The site posed a problem of mixed chemistry: a largely helical surface where small and branched nonpolar side chains lay among glutamates and an arginine. A binder had to cover the nonpolar parts without leaving the charges cut off from water or polar partners. The target was a YCII-related domain-containing protein from Actinomycetes, and the binder was an antibody Fv. All structures and binding outcomes described here were computed, and none was measured.

Target sequence: MWIVELAFTAAPERLAARPAHRERLTELHAAGIVRTAGPLADDSGAVIVLDVPGRAAVDEFLAADPYFRVPGVEVCGVREWRPFLG

Starting Fv: VH: QVQLQQSGPRLVRPSQTLSLTCAISGDSNGGLIKSYSWIRQSPSRGLEWLGRTWNDPDWKDDYAVSVKSRITVNPDTSRNQFTLQLNSVTPEDTALYYCARSLYLEFIGNLGFNYWGQGTLVTVSS VL: QSALTQPASVSGSPGQSITISCTGTSSDIGGNDSVSWYQQHPDKAPKVLLYEVRRRYSGVSSRFSGSKSGNTASLTISGLQAEDQADYHCSSETDDDLIVFGGGTKLTVL

Structure prediction before any mutation:
């Protein structure tokens, strides 16, 4: 499992790109690739949890969605996670 | 939520063209590559994929060898639908017809058929 | 004839494990990992369980697992339950960008 952490700043480009990004995440969640995802309670960022075999698959996930490169979005963490619960 | 709604005749005469429509509602704008297929089912042959249409970056189609001389699958993006035309039908084309959608992801491939229409039982008979 | 070969039927008792095989050629199954599995209850459209040999759709029980060895893909259902009684279909995308199905397997829970 992999944790992707995002940080947000104010930018209209982020809000414009968000609907397509959320539709993509919704389909990937249905397919079991995205385990869970959502914004932080203060909207300062988001967390995405991926069920993929390695870092190369995370990098492909990030490259395939233009949302991660728009102004106002920073990928601030990519960490492997080994849950024993859940 | 994505829904596929089928329409078309339930009785077709031999040698005529079977035409079915699949209307798509609630489909996402997530930039994912989508593939729209026709699949039929009969007691003797089980599930049989007939063909698909999809766009990446141009419209493409793929047809099963068994029907490729008789089949056309057409997208109609202005109406959010796609159609099946199967020419020169015989009683062996009698089946329950489904439309279905699958997704393609560049780092995985084909995600299988995750949405299906309600099915249309088509009888080919005099 | 179906392009992929499945057993016509399998049976098992509640709590047991069963395996359904799906055999093709190197161009159908052996050369790629595009195998998917569908569950179909009477009078219903098929429902996708697995894709990419072993990846489960969200909401599909972990009792369903998939594997592939050579030209044979397998669906295993552990801890059999009455609601697992259904038809099961395998499918693959071939090297020629065609999609093929198996003949289907009727699972009876005794």

Residues were numbered sequentially along each chain, not by an antibody convention. At the start, heavy-chain CDR-H1 lay against target Glu23, Arg24 and Glu27, CDR-H3 reached from target Glu27 to Phe61, and light-chain CDR-L2 covered target Ala30 and Ala31. Each step altered the best design so far, called the template.

Step 1 swapped heavy-chain leucine 105 to tyrosine and light-chain tyrosine 57 to lysine, and was predicted to destabilize the complex greatly. The leucine had rested against target Leu28, and the light-chain tyrosine against target Ala30 and Ala31. The variant could not be placed reliably, so its contacts were unknown, and neither swap could be blamed alone. The template was kept.

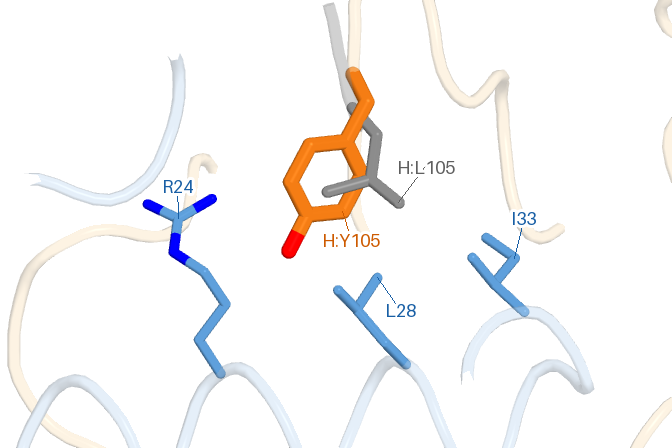
Heavy-chain leucine 105 (gray) to tyrosine (orange), with the variant overlaid on the earlier pose and target Arg24, Leu28 and Ile33 in blue. Here and below, any dashes link polar atoms that lie close in one sampled model; a bond that most other predictions lack is treated as absent in the text.

Step 2, light-chain tyrosine 57 to asparagine, was computed to be unfavorable and was discarded. Where the ring had covered target Ala30 and Ala31, asparagine only grazed them. A short polar amide probably made a poor substitute for a broad aromatic face over these methyl groups.

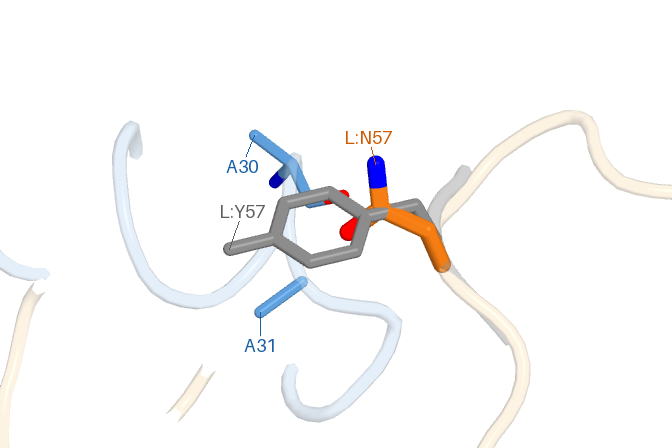
Light-chain tyrosine 57 to asparagine, beside target Ala30 and Ala31.

Step 3 changed heavy-chain serine 35 to arginine and gave a better predicted binder, which became the template. Neither residue at this CDR-H1 position kept a steady contact with the target, although heavy-chain Ser28 gained a hydrogen bond to target Glu27. The arginine may have acted indirectly through the shape of the loop.

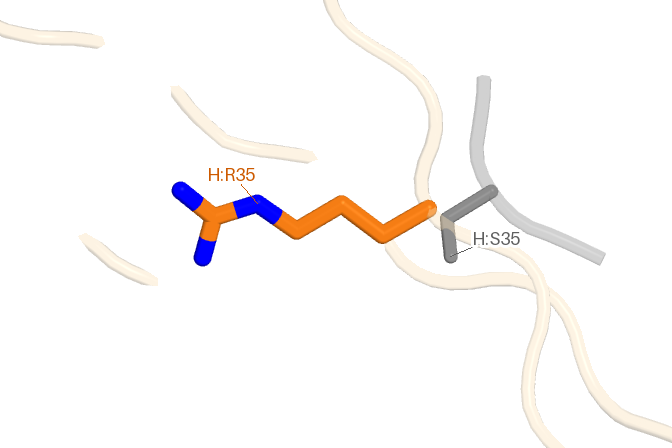
Heavy-chain serine 35 to arginine, with no target residue near enough to be drawn.

In step 4, heavy-chain glycine 31 to aspartate was predicted to destabilize the complex. The glycine had only brushed target Arg24, whereas aspartate met target Ala64 and formed a salt bridge with target Arg69. However, heavy-chain Ser28, Asn29 and Gly30 lost their hydrogen bonds to target Glu27, Glu23 and Arg24, respectively. The new ion pair apparently did not repay the disturbance to CDR-H1, and glycine was retained.

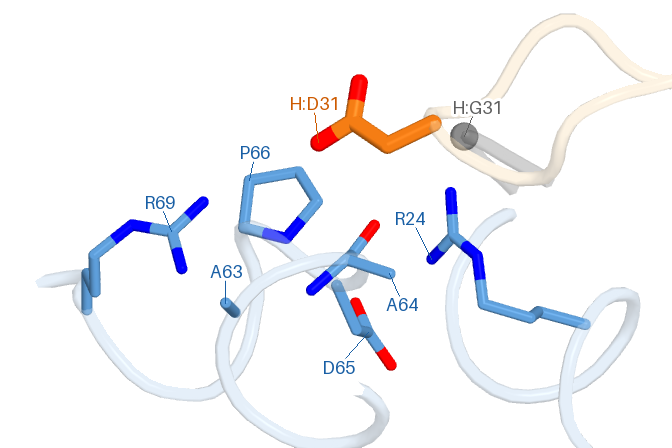
Heavy-chain glycine 31 to aspartate, with the earlier binder overlaid on the new pose, near target Arg24, Ala64 and Arg69.

Step 5 combined heavy-chain leucine 105 to phenylalanine with heavy-chain glutamate 106 to lysine, and the pair was computed to be favorable. Phe105 kept the contact with target Leu28 and extended it to Ile33 and Glu60. Glu106 had scarcely reached target Glu60, while Lys106 hydrogen-bonded to it through the binder's backbone. Heavy-chain Ile108 also reached target Val52, and CDR-H1 exchanged hydrogen bonds, losing those to target Glu23 and Glu27 while Gly31 bonded to target Ala64. Wider nonpolar coverage and removal of a negative charge near target Glu60 were both plausible causes, which this step could not separate. Both CDR-H3 swaps were carried forward.

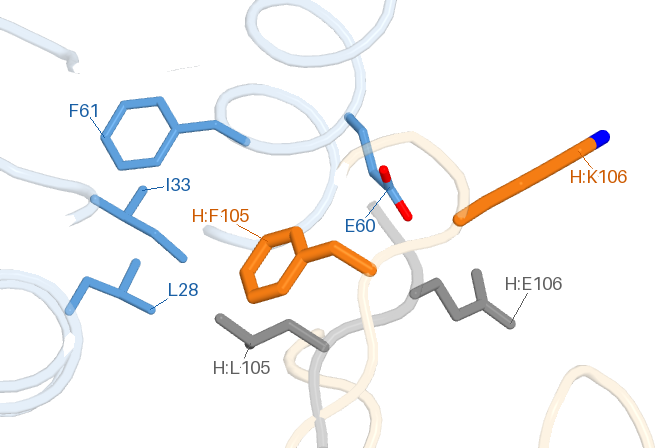
Heavy-chain leucine 105 to phenylalanine and glutamate 106 to lysine, with target Leu28, Ile33, Glu60 and Phe61.

Step 6 returned heavy-chain phenylalanine 105 to leucine, leaving Lys106 in place, and produced a poorer predicted binder. Leucine still met target Glu60 but no longer reached Leu28 or Ile33. This isolated a contribution from the ring, probably its ability to span those nonpolar side chains, and Phe105 stayed.

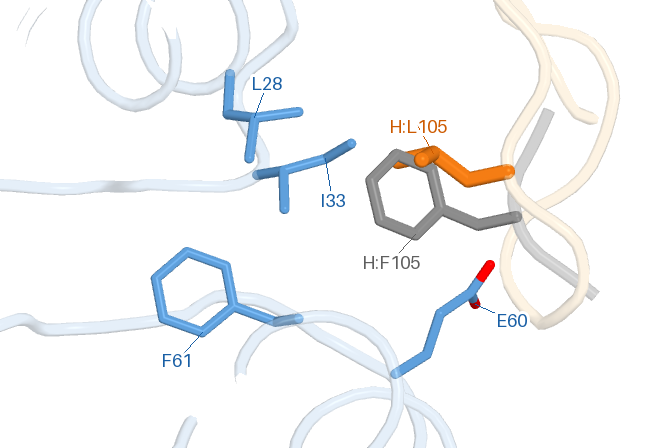
Heavy-chain phenylalanine 105 to leucine, with target Leu28, Ile33, Glu60 and Phe61.

Step 7 swapped heavy-chain leucine 103 to lysine and heavy-chain isoleucine 108 to leucine, which together were computed to be unfavorable. Lys103 lay against target Glu27, as leucine had, and added a salt bridge to it. Leu108 kept target Ile33 but traded Val52 for Pro53. Among other shifts, heavy-chain Phe105 left target Leu28 for Ala57 and Phe61, and heavy-chain Leu32 lost target Arg24. The altered packing may have outweighed the salt bridge, but the swaps were not tested separately. Neither was kept.

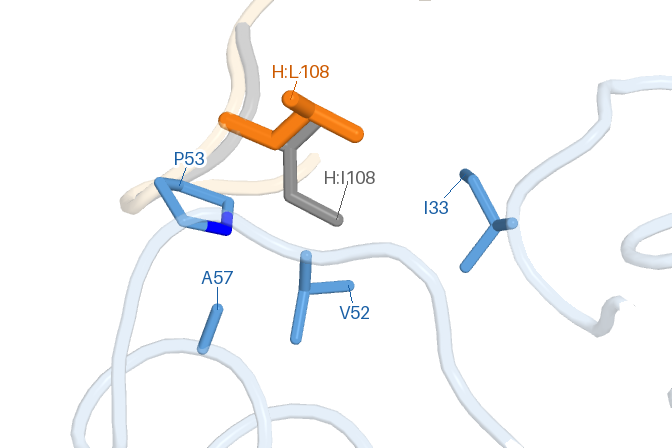
Heavy-chain isoleucine 108 to leucine, among target Ile33, Val52, Pro53 and Ala57.

In step 8, heavy-chain serine 28 to tyrosine was predicted to stabilize the complex. Serine had rested on target Glu23, whereas tyrosine lay along both Glu23 and Arg24 and hydrogen-bonded to Glu27. The ring seemed to suit the aliphatic stems of these charged residues while offering a carboxylate a polar partner. Heavy-chain Gly30 regained its backbone hydrogen bond to target Arg24 and heavy-chain Ile108 reached target Ala57, although heavy-chain Gly31 lost its bond to target Ala64. This variant became the template.

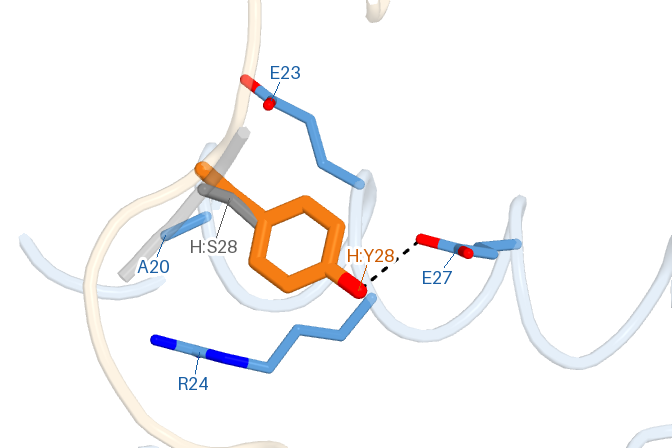
Heavy-chain serine 28 to tyrosine, with target Ala20, Glu23, Arg24 and Glu27.

Step 9, heavy-chain phenylalanine 107 to glycine, yielded a poorer predicted binder and was dropped. Phenylalanine had covered target Ala56, Ala57 and Glu60, with its backbone hydrogen-bonded to Glu60. Glycine made only glancing contacts, and heavy-chain Lys106 also lost its bond to that glutamate. Removing the ring probably both uncovered the helix and loosened the loop.

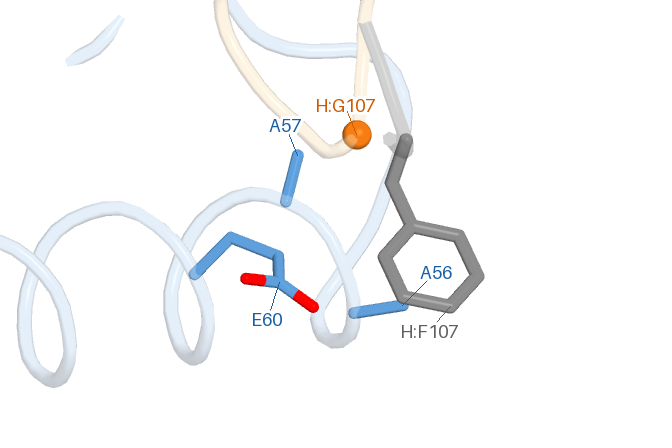
Heavy-chain phenylalanine 107 to glycine, beside target Ala56, Ala57 and Glu60.

Step 10 changed light-chain tyrosine 51 to arginine and was computed to be roughly neutral, so the template stood. Both residues at this framework position touched target Ala31 and hydrogen-bonded to its backbone, which may explain the tolerance. Elsewhere, CDR-H3 gained contacts while light-chain Arg55 and Ser58 lost hydrogen bonds.

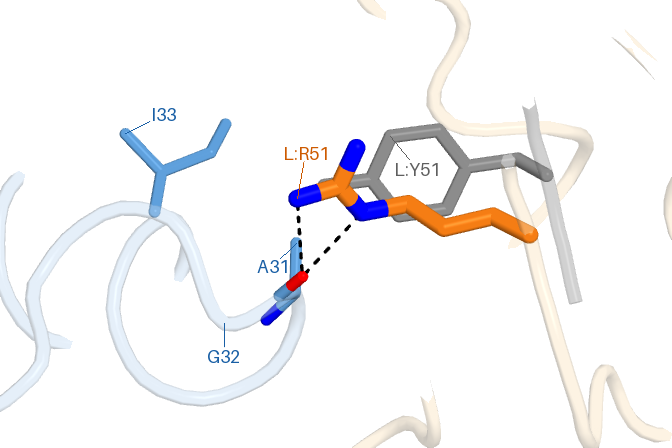
Light-chain tyrosine 51 to arginine, with target Ala31, Gly32 and Ile33.

In step 11, light-chain arginine 55 to isoleucine left predicted stability about the same and was not adopted. Arginine had hydrogen-bonded to the backbone of target Asp51, while isoleucine merely skimmed target Ala31. That bond therefore appeared to contribute little, perhaps because water could replace it.

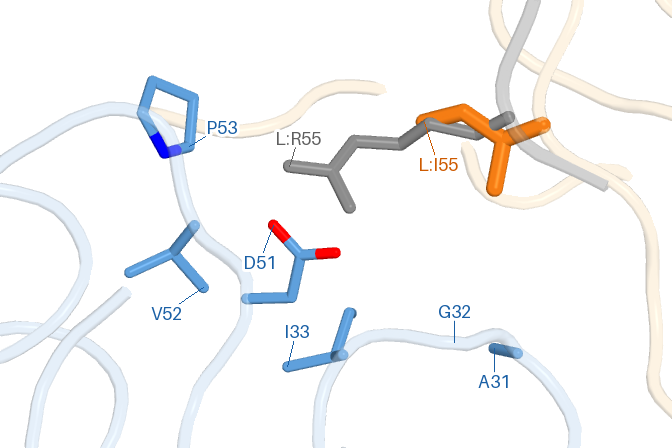
Light-chain arginine 55 to isoleucine, near target Ala31, Gly32, Asp51 and Val52.

Step 12 paired heavy-chain glycine 26 to tyrosine with heavy-chain isoleucine 108 to tryptophan, and was predicted to destabilize the complex. Position 26 hardly met target Glu23 before or after. Tryptophan kept target Ile33 and Val52 but exchanged Ala57 for Pro53. The indole may have been too bulky for that patch, although losing a flexible glycine could also have been costly. Both swaps were set aside.

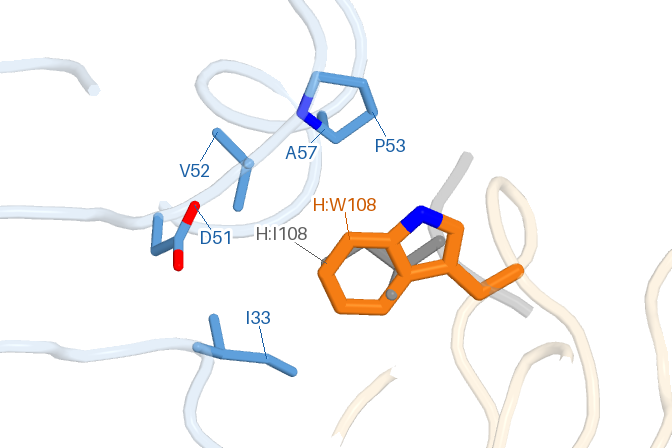
Heavy-chain isoleucine 108 to tryptophan, among target Ile33, Val52, Pro53 and Ala57.

Step 13, light-chain arginine 56 to lysine, gave a comparable predicted binder, and the template was unchanged. Arginine had lightly touched target Ala31, and lysine was similarly peripheral to target Ala30, Ala31 and Gly32. The swap preserved the charge and apparently had little to disturb.

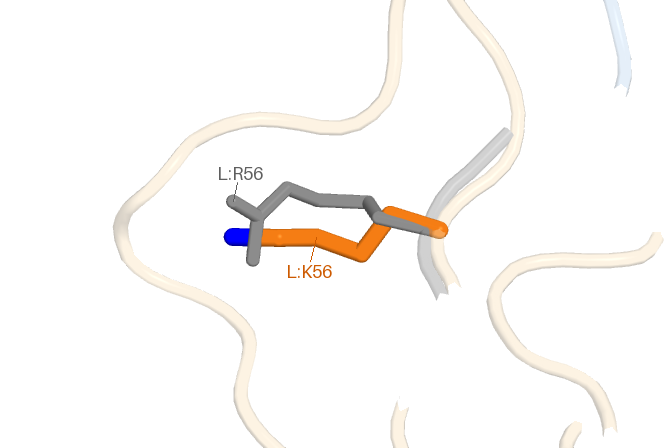
Light-chain arginine 56 to lysine, with no target residue close enough to be shown.

Step 14 swapped heavy-chain isoleucine 108 to methionine and was computed to be about neutral. Methionine met the same target residues, Ile33, Val52 and Ala57, suggesting that a flexible nonpolar chain of similar size could fill the same space. Isoleucine was retained.

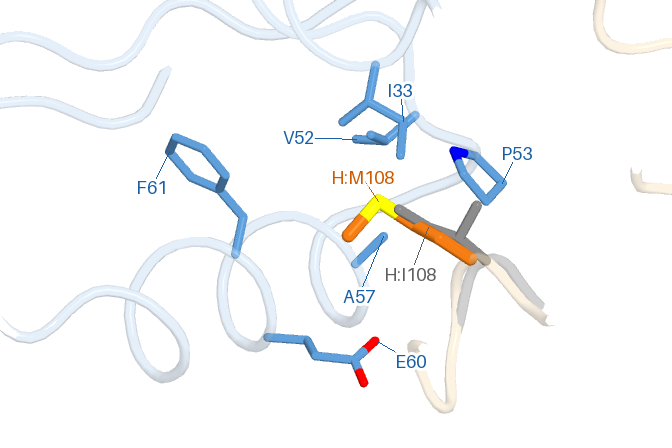
Heavy-chain isoleucine 108 to methionine, among target Ile33, Val52, Ala57 and Phe61.

In step 15, light-chain tyrosine 57 to isoleucine gave a far poorer predicted binder and was rejected. Isoleucine kept target Ala31 but lost Ala30, and heavy-chain Leu32 lost its backbone hydrogen bond to target Ala64, although CDR-H3 gained contacts. As with asparagine, the smaller side chain seemed unable to cover both alanines, but the contacts did not fully explain the size of the loss.

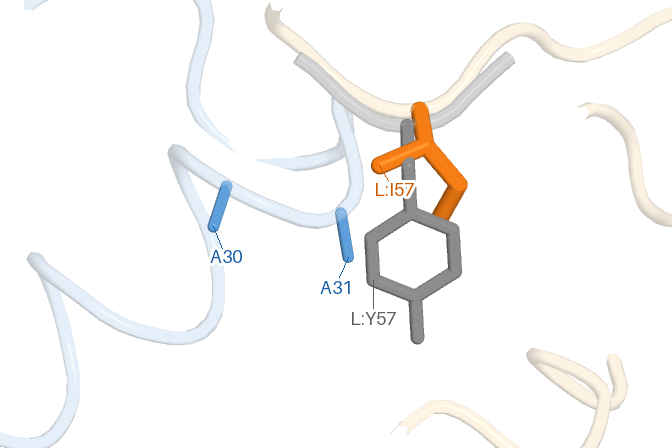
Light-chain tyrosine 57 to isoleucine, beside target Ala30 and Ala31.

The best design was the template from step 8, which carried heavy-chain serine 28 to tyrosine, serine 35 to arginine, leucine 105 to phenylalanine and glutamate 106 to lysine. It was a far better predicted binder than the starting Fv, and its interface was modelled with confidence.

Final Fv: VH: QVQLQQSGPRLVRPSQTLSLTCAISGDYNGGLIKRYSWIRQSPSRGLEWLGRTWNDPDWKDDYAVSVKSRITVNPDTSRNQFTLQLNSVTPEDTALYYCARSLYFKFIGNLGFNYWGQGTLVTVSS VL: QSALTQPASVSGSPGQSITISCTGTSSDIGGNDSVSWYQQHPDKAPKVLLYEVRRRYSGVSSRFSGSKSGNTASLTISGLQAEDQADYHCSSETDDDLIVFGGGTKLTVL

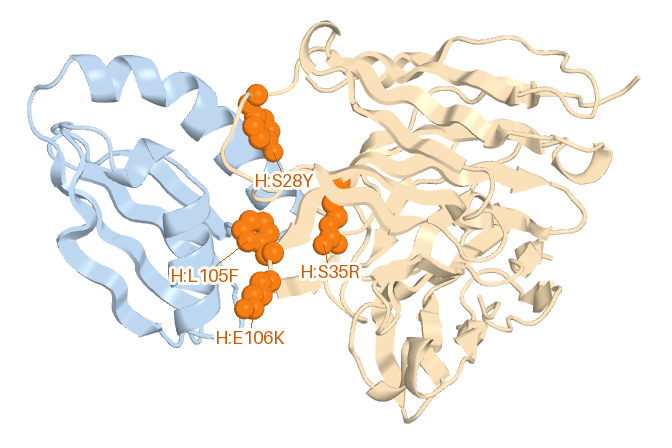
The whole final complex, with the target in pale blue, the binder in pale orange and side chains that differ from the start as orange spheres.

Overall, the predictions favored aromatic side chains laid across the target's helices: heavy-chain Tyr28 on target Glu23 and Arg24, with a hydrogen bond to Glu27; heavy-chain Phe105 on target Leu28, Ile33 and Glu60; heavy-chain Phe107 on target Ala56, Ala57 and Glu60; and light-chain Tyr57 on target Ala30 and Ala31. Heavy-chain position 108 accepted isoleucine or methionine, whereas leucine and tryptophan appeared there only in unfavorable pairs. Heavy-chain Arg35 was favored without steady target contact, while the separate contributions of heavy-chain Lys106 and of the salt bridge from heavy-chain Arg101 to target Glu27 went untested. Light-chain positions 51, 55 and 56 tolerated the swaps tried. The predictions argued against replacing the rings at heavy-chain 105 and 107 or light-chain 57 with smaller side chains, and against adding salt bridges at the expense of existing packing or the hydrogen bonds of CDR-H1.